Mutating an antibody Fv against a kinesin light chain

Target, kinesin light chain from Mycena (possibly a single domain): MHRLGLTYSHLGEYKKAKDLEVMVLERRTTLLGQDHPDTLRAMGNLAATHSELGDFDKAKELEVTVLEKRTKLLGEDHPDTLSAMGNLAATHSEFRDFDKAKELKVQ

Starting Fv, numbered sequentially along each chain: VH: DVQLQQSGAELVRPGASVKLSCKASGYTSPIRIIHWVKQTPVHGLEWIGAIDINDGETAYSQKFKGKATKTADKSSSTAYMELRSLTSEDSAVYYCTILRFVEPPRSYWGQGTLVTVSS VL: DIVMTQSPKSMSMSVGERVTLSCKASENVYKYLSWYQQKPEQSPKLLIYGVSSRYTGVPDRFTGSGSATDFTLTLSSVQAEDLADYYCGQYSGSPLTFGAGTKLELK

A model of the two together, with the target as the first chain:
Amino acid sequence: MHRLGLTYSHLGEYKKAKDLEVMVLERRTTLLGQDHPDTLRAMGNLAATHSELGDFDKAKELEVTVLEKRTKLLGEDHPDTLSAMGNLAATHSEFRDFDKAKELKVQ
Amino acid sequence: DVQLQQSGAELVRPGASVKLSCKASGYTSPIRIIHWVKQTPVHGLEWIGAIDINDGETAYSQKFKGKATKTADKSSSTAYMELRSLTSEDSAVYYCTILRFVEPPRSYWGQGTLVTVSS
Amino acid sequence: DIVMTQSPKSMSMSVGERVTLSCKASENVYKYLSWYQQKPEQSPKLLIYGVSSRYTGVPDRFTGSGSATDFTLTLSSVQAEDLADYYCGQYSGSPLTFGAGTKLELK
């Protein structure tokens, strides 16, 4: 809600959202550390924007980091850890759907 | 064309304080983070902390929280680090650096400031 | 703190030889691993970030690889200008931490 980059994602301006989210992630990583909840949230937001842009490898990389750090810090049953599992699963599903659609277009 | 210019070498007595400076020429960004790194032969490179020149917000390695204080002057684009209660273990080269690893990456290092604490 | 362990401590090489430097992290650092070069009387320079991405201007003979806790910097053909100390660093956890370095010397 306080993130300008998320607002631009809803408006379909994903590249602009990415630029803002990169800056937010850089600052939070430096000042709060990667283990801080706000930094992990910034990673998740950037991952979502990468998925919207079709950059599934970058999205997955961030989502794996978020899932593993939340598992270590909060435990595997914590709601935020379960949310990270869901996000990673969704990115895997989107990658497979993207590949299937691309193969059908080549036909 | 970012350049980090650090203040000159310091020869100081135990118990004194020293204030090091790092001017960041050509560094234009809504976020202007400067890291400080200590280098000694024994311990190698050690991260001290960082500061955003634009608003003065800081982070410190736990090891350096009683030793180092970082400030900044936004108008002169200068970061400062004060080292207090100096001992021989504070003798080192101190670097300021820009380290951004999120794409696009940025890496710029000052020339280093030698601090020698002599009894 | 995440401990970074480099090996070997030093090595002597002839121009044209292949060099492999090792860096091990005390815990998973994901892809948040960097390599630096420091020549005598100079500041460190970034060579590699994100395990394997070359920073601007870094020659192709420098290759980073590895994952999780085990990382490698390879020089495919050492040149005279490559005489330096080489450090790995991690930016997954806070504080940032570095290895003790590997000194590369010519025979």

All structures and effects on binding were computed predictions, presumably reasonable guesses but not measurements.

Trial 1. VH I33V/R100W and VL E27Q changed three contacts: VH Ile33 had packed against target Thr30, VH Arg100 against target Glu26, and VL Glu27 had formed a salt bridge with target Lys72. Compared with the starting design, the variant showed a large predicted loss of affinity. It could not be placed reliably on the target, and no single mutation could be blamed.

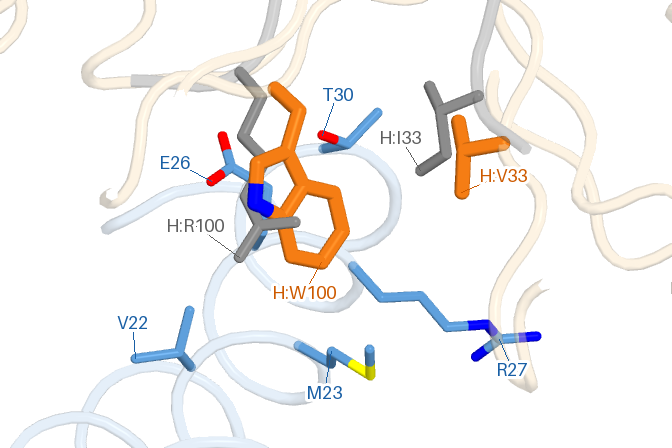
VH R100W/I33V with target Met23, Glu26, Arg27 and Thr30, old side chains in gray, new ones in orange and target residues in blue. The close-ups each come from a single predicted structure, whose polar contacts are dashed; the text counts only contacts that most of the models share.

Trial 2. VH A59Y enlarged a CDR-H2 alanine that rested against target Leu31. The computed call on binding was strongly unfavorable. No dependable pose emerged, perhaps because the ring could not fit where a methyl group had.

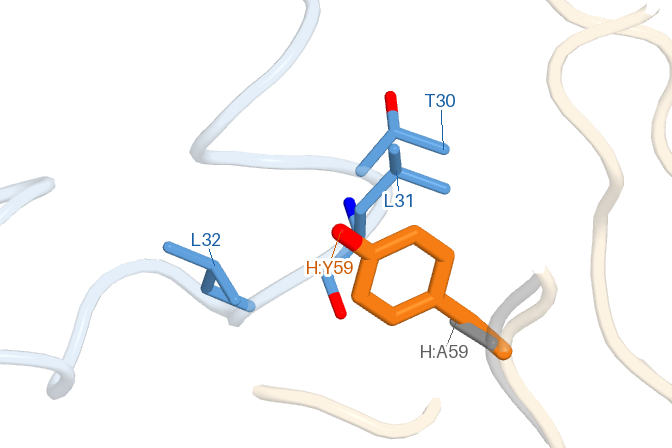
VH A59Y with target Thr30, Leu31 and Leu32.

Trial 3. VH I33T/R100H and VL N28Y altered the VH contacts with target Thr30 and Glu26, plus a VL asparagine that grazed target Glu68. Afterward, the binder was expected to bind far more loosely. Its placement was uncertain, leaving the cause unresolved.

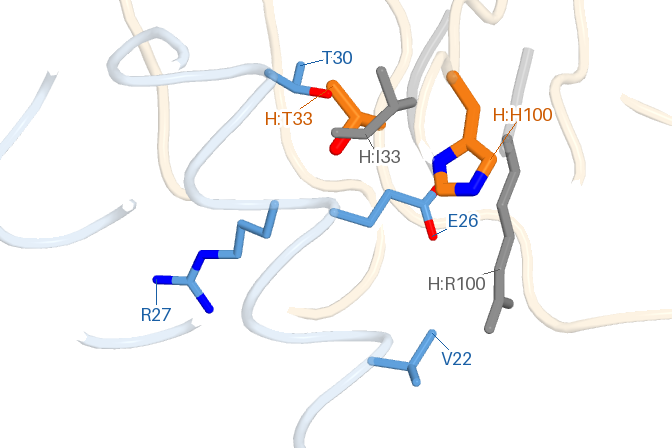
VH I33T/R100H with target Val22, Glu26, Arg27 and Thr30.

Trial 4. VL Y30F removed the hydroxyl from a CDR-L1 tyrosine lying against target Thr65, Glu68 and Lys69. The modelled hold on the target was neither tighter nor looser. Phenylalanine kept the same contacts, suggesting that the hydroxyl added little. The starting design remained the running best.

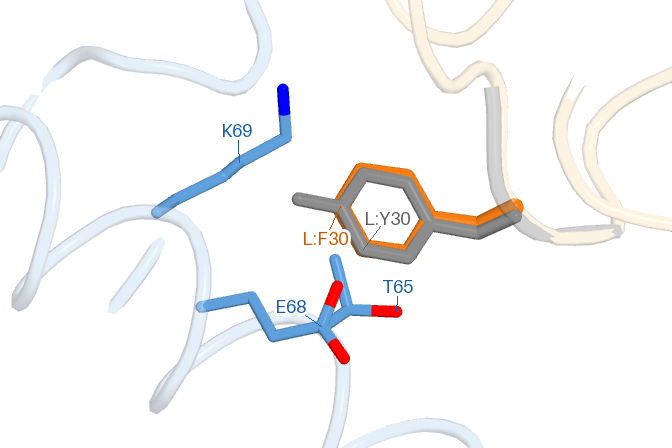
VL Y30F with target Thr65, Glu68 and Lys69.

Trial 5. VH D52S replaced a CDR-H2 aspartate that formed a salt bridge with target Arg27. The running best was predicted to be much the better binder. The variant had no reliable pose, plausibly because a short, neutral serine could not replace the charge pairing.

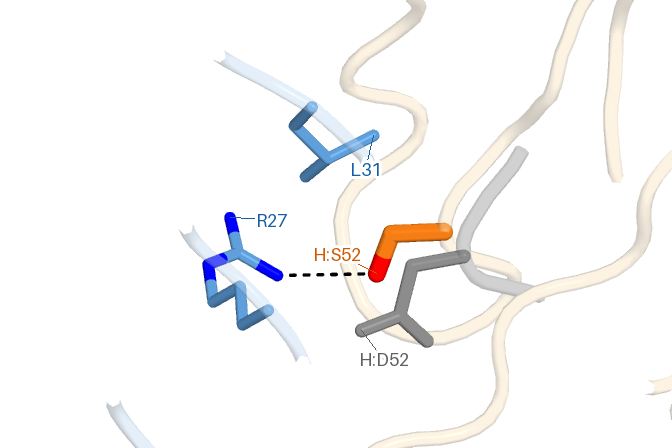
VH D52S with target Arg27 and Leu31.

Trial 6. VH A50V/R100L changed an alanine that only brushed target Thr30 and the arginine against target Glu26. Were the binder to take on both, the predicted result would be a loss of binding. With no trustworthy pose, contacts could not explain it.

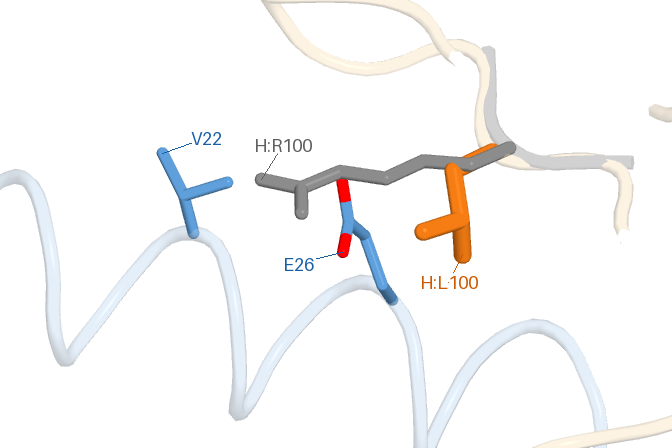
VH R100L with target Val22 and Glu26.

Trial 7. VH A59D put a charge in place of the methyl group touching target Leu31. Against the running best, computed affinity fell sharply, and no reliable pose was found. Together with the tyrosine result, this suggested that the spot beside the leucine suited a small, nonpolar side chain.

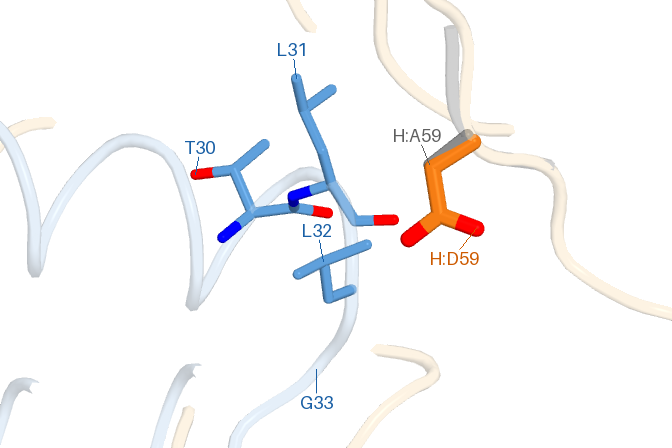
VH A59D with target Thr30, Leu31, Leu32 and Gly33.

Trial 8. VH D52Q and VL E27K replaced the acids paired with target Arg27 and Lys72, respectively. The predicted effect on binding was strongly unfavorable, and the pose was unresolved. Neutralizing one acid and reversing the other's charge probably cost both salt bridges, though their shares could not be separated.

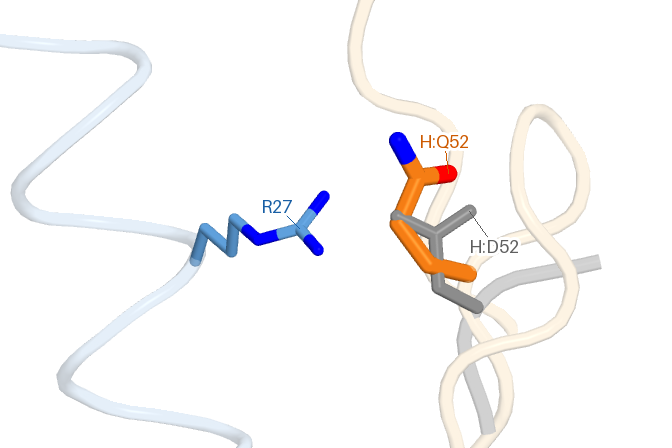
VH D52Q with target Arg27.

Trial 9. VL Y30L/S92L replaced the tyrosine on target Thr65, Glu68 and Lys69, and a CDR-L3 serine hydrogen-bonded to that lysine. With these mutations, the binder was expected to bind tighter, and it became the running best. VL Leu30 made no persistent contact, and VL Leu92 only skimmed target Thr29 and Gln34, so the contacts did not explain the gain.

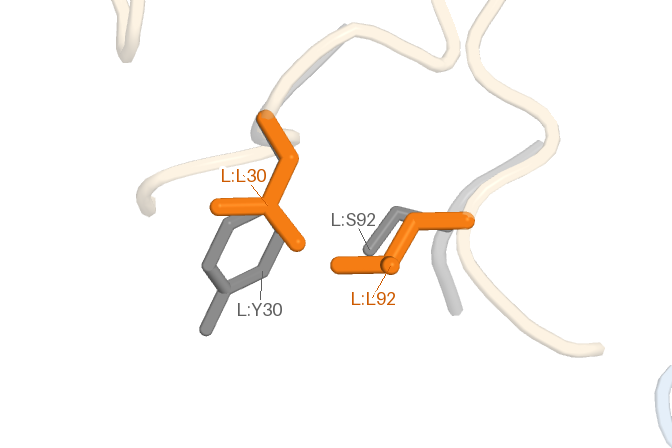
VL S92L/Y30L, with no target residue near enough to be drawn.

Trial 10. VL L96Y changed a CDR-L3 leucine that had no lasting contact with the target. The modelled hold was looser, and the mutation was not kept. VL Tyr96 hydrogen-bonded to target Thr30, but VL Ser94 lost its bond to that residue's backbone. VH Glu57 also lost a salt bridge to target Arg27, and VH Ile31 its packing on target Val24. These losses may have outweighed the new bond.

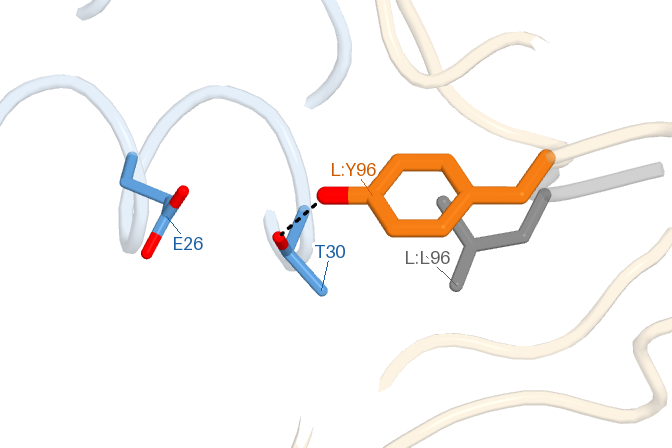
VL L96Y with target Glu26 and Thr30.

Trial 11. VH I31F/R100Y put rings in place of an isoleucine against target Met23, Val24 and Arg27, and an arginine now against target Met23. The running best was predicted to remain by far the better binder. The variant could not be positioned with confidence, and either ring, or both, might have been responsible.

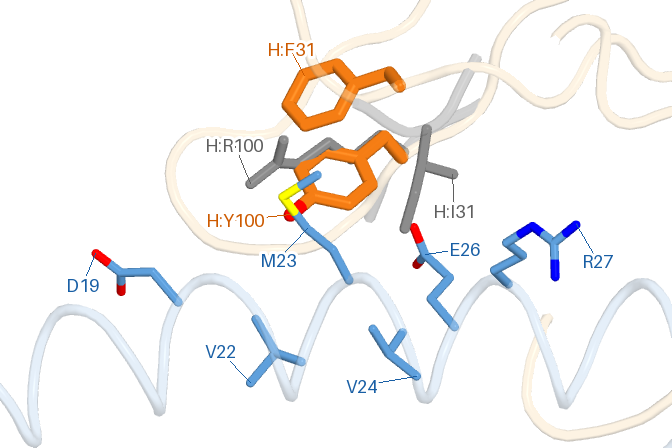
VH I31F/R100Y with target Val22, Met23, Val24, Glu26 and Arg27.

Trial 12. VH F101N/V102T and VL G93D made three positions more polar. Both VH residues had backbone hydrogen bonds to target Glu26, and VH Val102 also packed against target Val22 and Glu26. VL Gly93 had grazed target Thr29 and Gln34. Taking on the set was predicted to weaken binding. VH Asn101 kept its backbone bond, but VH Thr102 lost its own and barely reached the target. VL Asp93 hydrogen-bonded to target Gln34, while VL Ser94 lost its backbone bond there and VH Glu57 its salt bridge. The new polar contacts apparently did not make up for these losses.

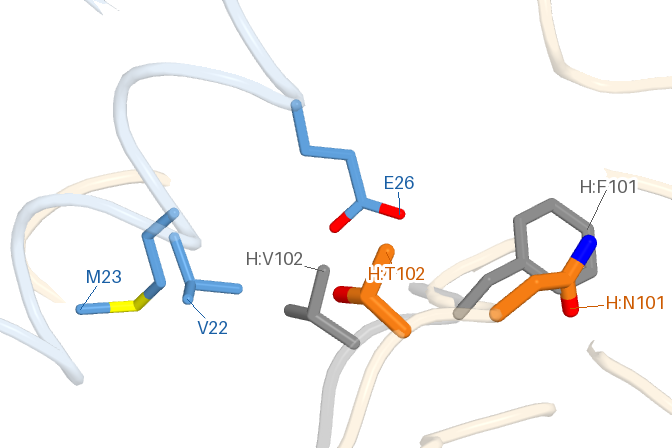
VH V102T/F101N with target Val22, Met23 and Glu26.

Trial 13. VH R100Y/V102L/P105E changed three CDR-H3 residues: the arginine on target Met23, the valine on target Val22 and Glu26, and a proline without steady contact. Relative to the running best, the variant showed a predicted gain in affinity, and all three mutations were carried forward. The pose shifted. VH Tyr100 lay against target Glu26, while VH Leu102 kept the valine's contacts and also reached target Leu25 and Leu46. VH Glu105 made no steady contact. VH His35 gained packing on target Thr30, and VH Phe101 on target Thr29 and Gln34, although the three contacts lost in trial 10 disappeared here too. Fuller hydrophobic packing plausibly helped, but no mutation was isolated.

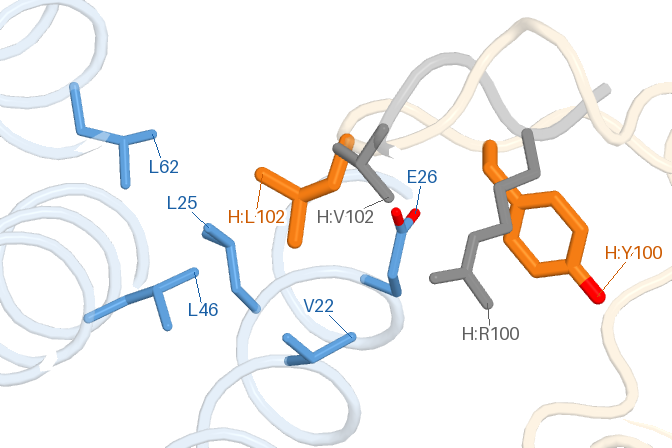
VH V102L/R100Y with target Val22, Leu25, Glu26, Leu46 and Leu62.

Trial 14. VL N28E/L92N replaced an asparagine that brushed target Glu68 and Lys72, and a leucine that now packed on target Lys69 and made backbone hydrogen bonds to it and target Gln34. The computed call was unfavorable. VL Asn92 hydrogen-bonded to the lysine, but VL Glu28 sat close to the like charge of target Glu68. VH Phe101 gained target Thr30 but lost Gln34 and Met43, and VH Leu102 lost target Leu46. Repulsion and poorer packing may both have contributed.

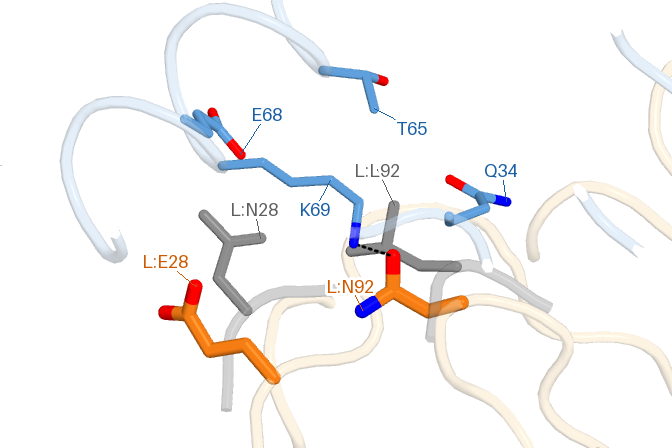
VL L92N/N28E with target Gln34, Thr65, Glu68 and Lys69.

Trial 15. VL L96Y was tried on the current running best, where the leucine still had no steady contact. After this mutation, the binder was expected to bind much tighter, and it became the running best. VL Tyr96 again hydrogen-bonded to target Thr30. VH Phe101 traded target Gln34 for Leu62, while VL Glu27 and Asn28 gained packing on target Lys72 and Glu68, respectively. The contacts sacrificed in trial 10 had already gone in trial 13, so the shifted pose may have admitted the tyrosine at little cost.

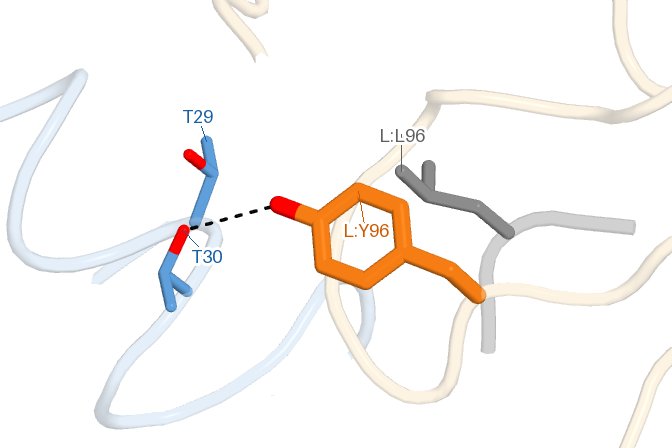
VL L96Y with target Thr29 and Thr30.

Trial 16. VH I31F/L102F and VL P95D changed the isoleucine on target Met23 and Glu26, the leucine on target Val22, Leu25, Glu26 and Leu46, and a proline grazing target Gln34. The modelled hold was far looser, and the set was dropped. VH Phe31 kept the isoleucine's contacts, and VL Asp95 had no steady ones. VH Phe102 packed on target Leu25, Thr29, Met43 and Leu62, while VH Phe101 lost three of those partners, retaining Thr29. The new ring seemed to displace its neighbor, and a new salt bridge from VH Glu103 to target Lys18 evidently did not compensate. The other two mutations may also have contributed.

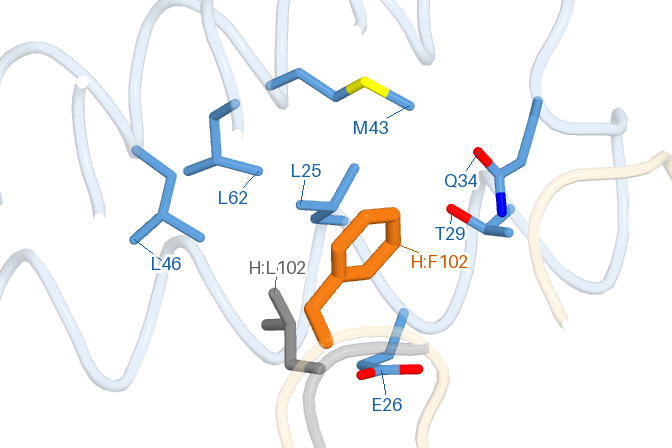
VH L102F with target Leu25, Glu26, Thr29, Met43, Leu46 and Leu62.

The best design overall came from trial 15 and carried VH R100Y/V102L/P105E and VL Y30L/S92L/L96Y. It had a confidently modelled interface and was predicted to bind far better than the start.

Final Fv: VH: DVQLQQSGAELVRPGASVKLSCKASGYTSPIRIIHWVKQTPVHGLEWIGAIDINDGETAYSQKFKGKATKTADKSSSTAYMELRSLTSEDSAVYYCTILYFLEPERSYWGQGTLVTVSS VL: DIVMTQSPKSMSMSVGERVTLSCKASENVLKYLSWYQQKPEQSPKLLIYGVSSRYTGVPDRFTGSGSATDFTLTLSSVQAEDLADYYCGQYLGSPYTFGAGTKLELK

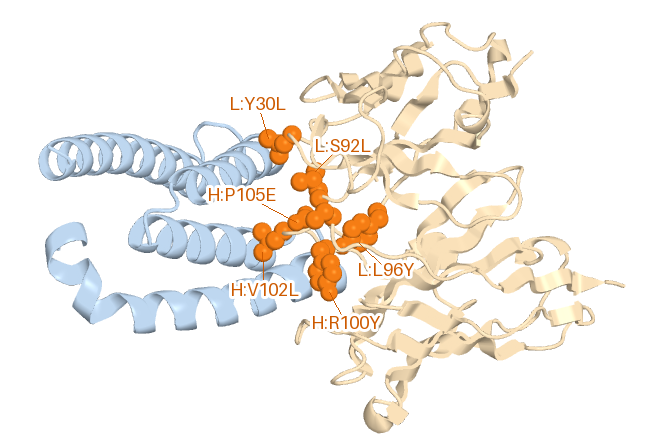
The final complex, with the target pale blue, the binder pale orange and side chains that differ from the start as orange spheres.

The predictions favored hydrophobic CDR-H3 side chains on the target's helical patch of Val22, Leu25, Met43, Leu46 and Leu62. VH Phe101 and Leu102 covered it and bonded through their backbones to target Glu26, against which VH Tyr100 packed. Target Arg27 suited the acids VH Asp52 and Asp55, and target Leu31 the small VH Ala59. Target Thr30 favored a hydrogen bond from VL Tyr96, but only after CDR-H3 had changed. On the VL side, Glu27 paired with target Lys72, neutral Asn28 and Tyr32 hydrogen-bonded to target Glu68 and Thr65, respectively, and Leu30 and Leu92 supplied nonpolar packing.

The predictions disfavored removing the charge at VH 52 and adding bulk or charge at VH 59. Less certainly, since they were tested only in combination, they disfavored polar residues at VH 101 and 102, phenylalanine at VH 31 or 102, smaller residues at VH 33, and like charges facing target Glu68 or Lys72.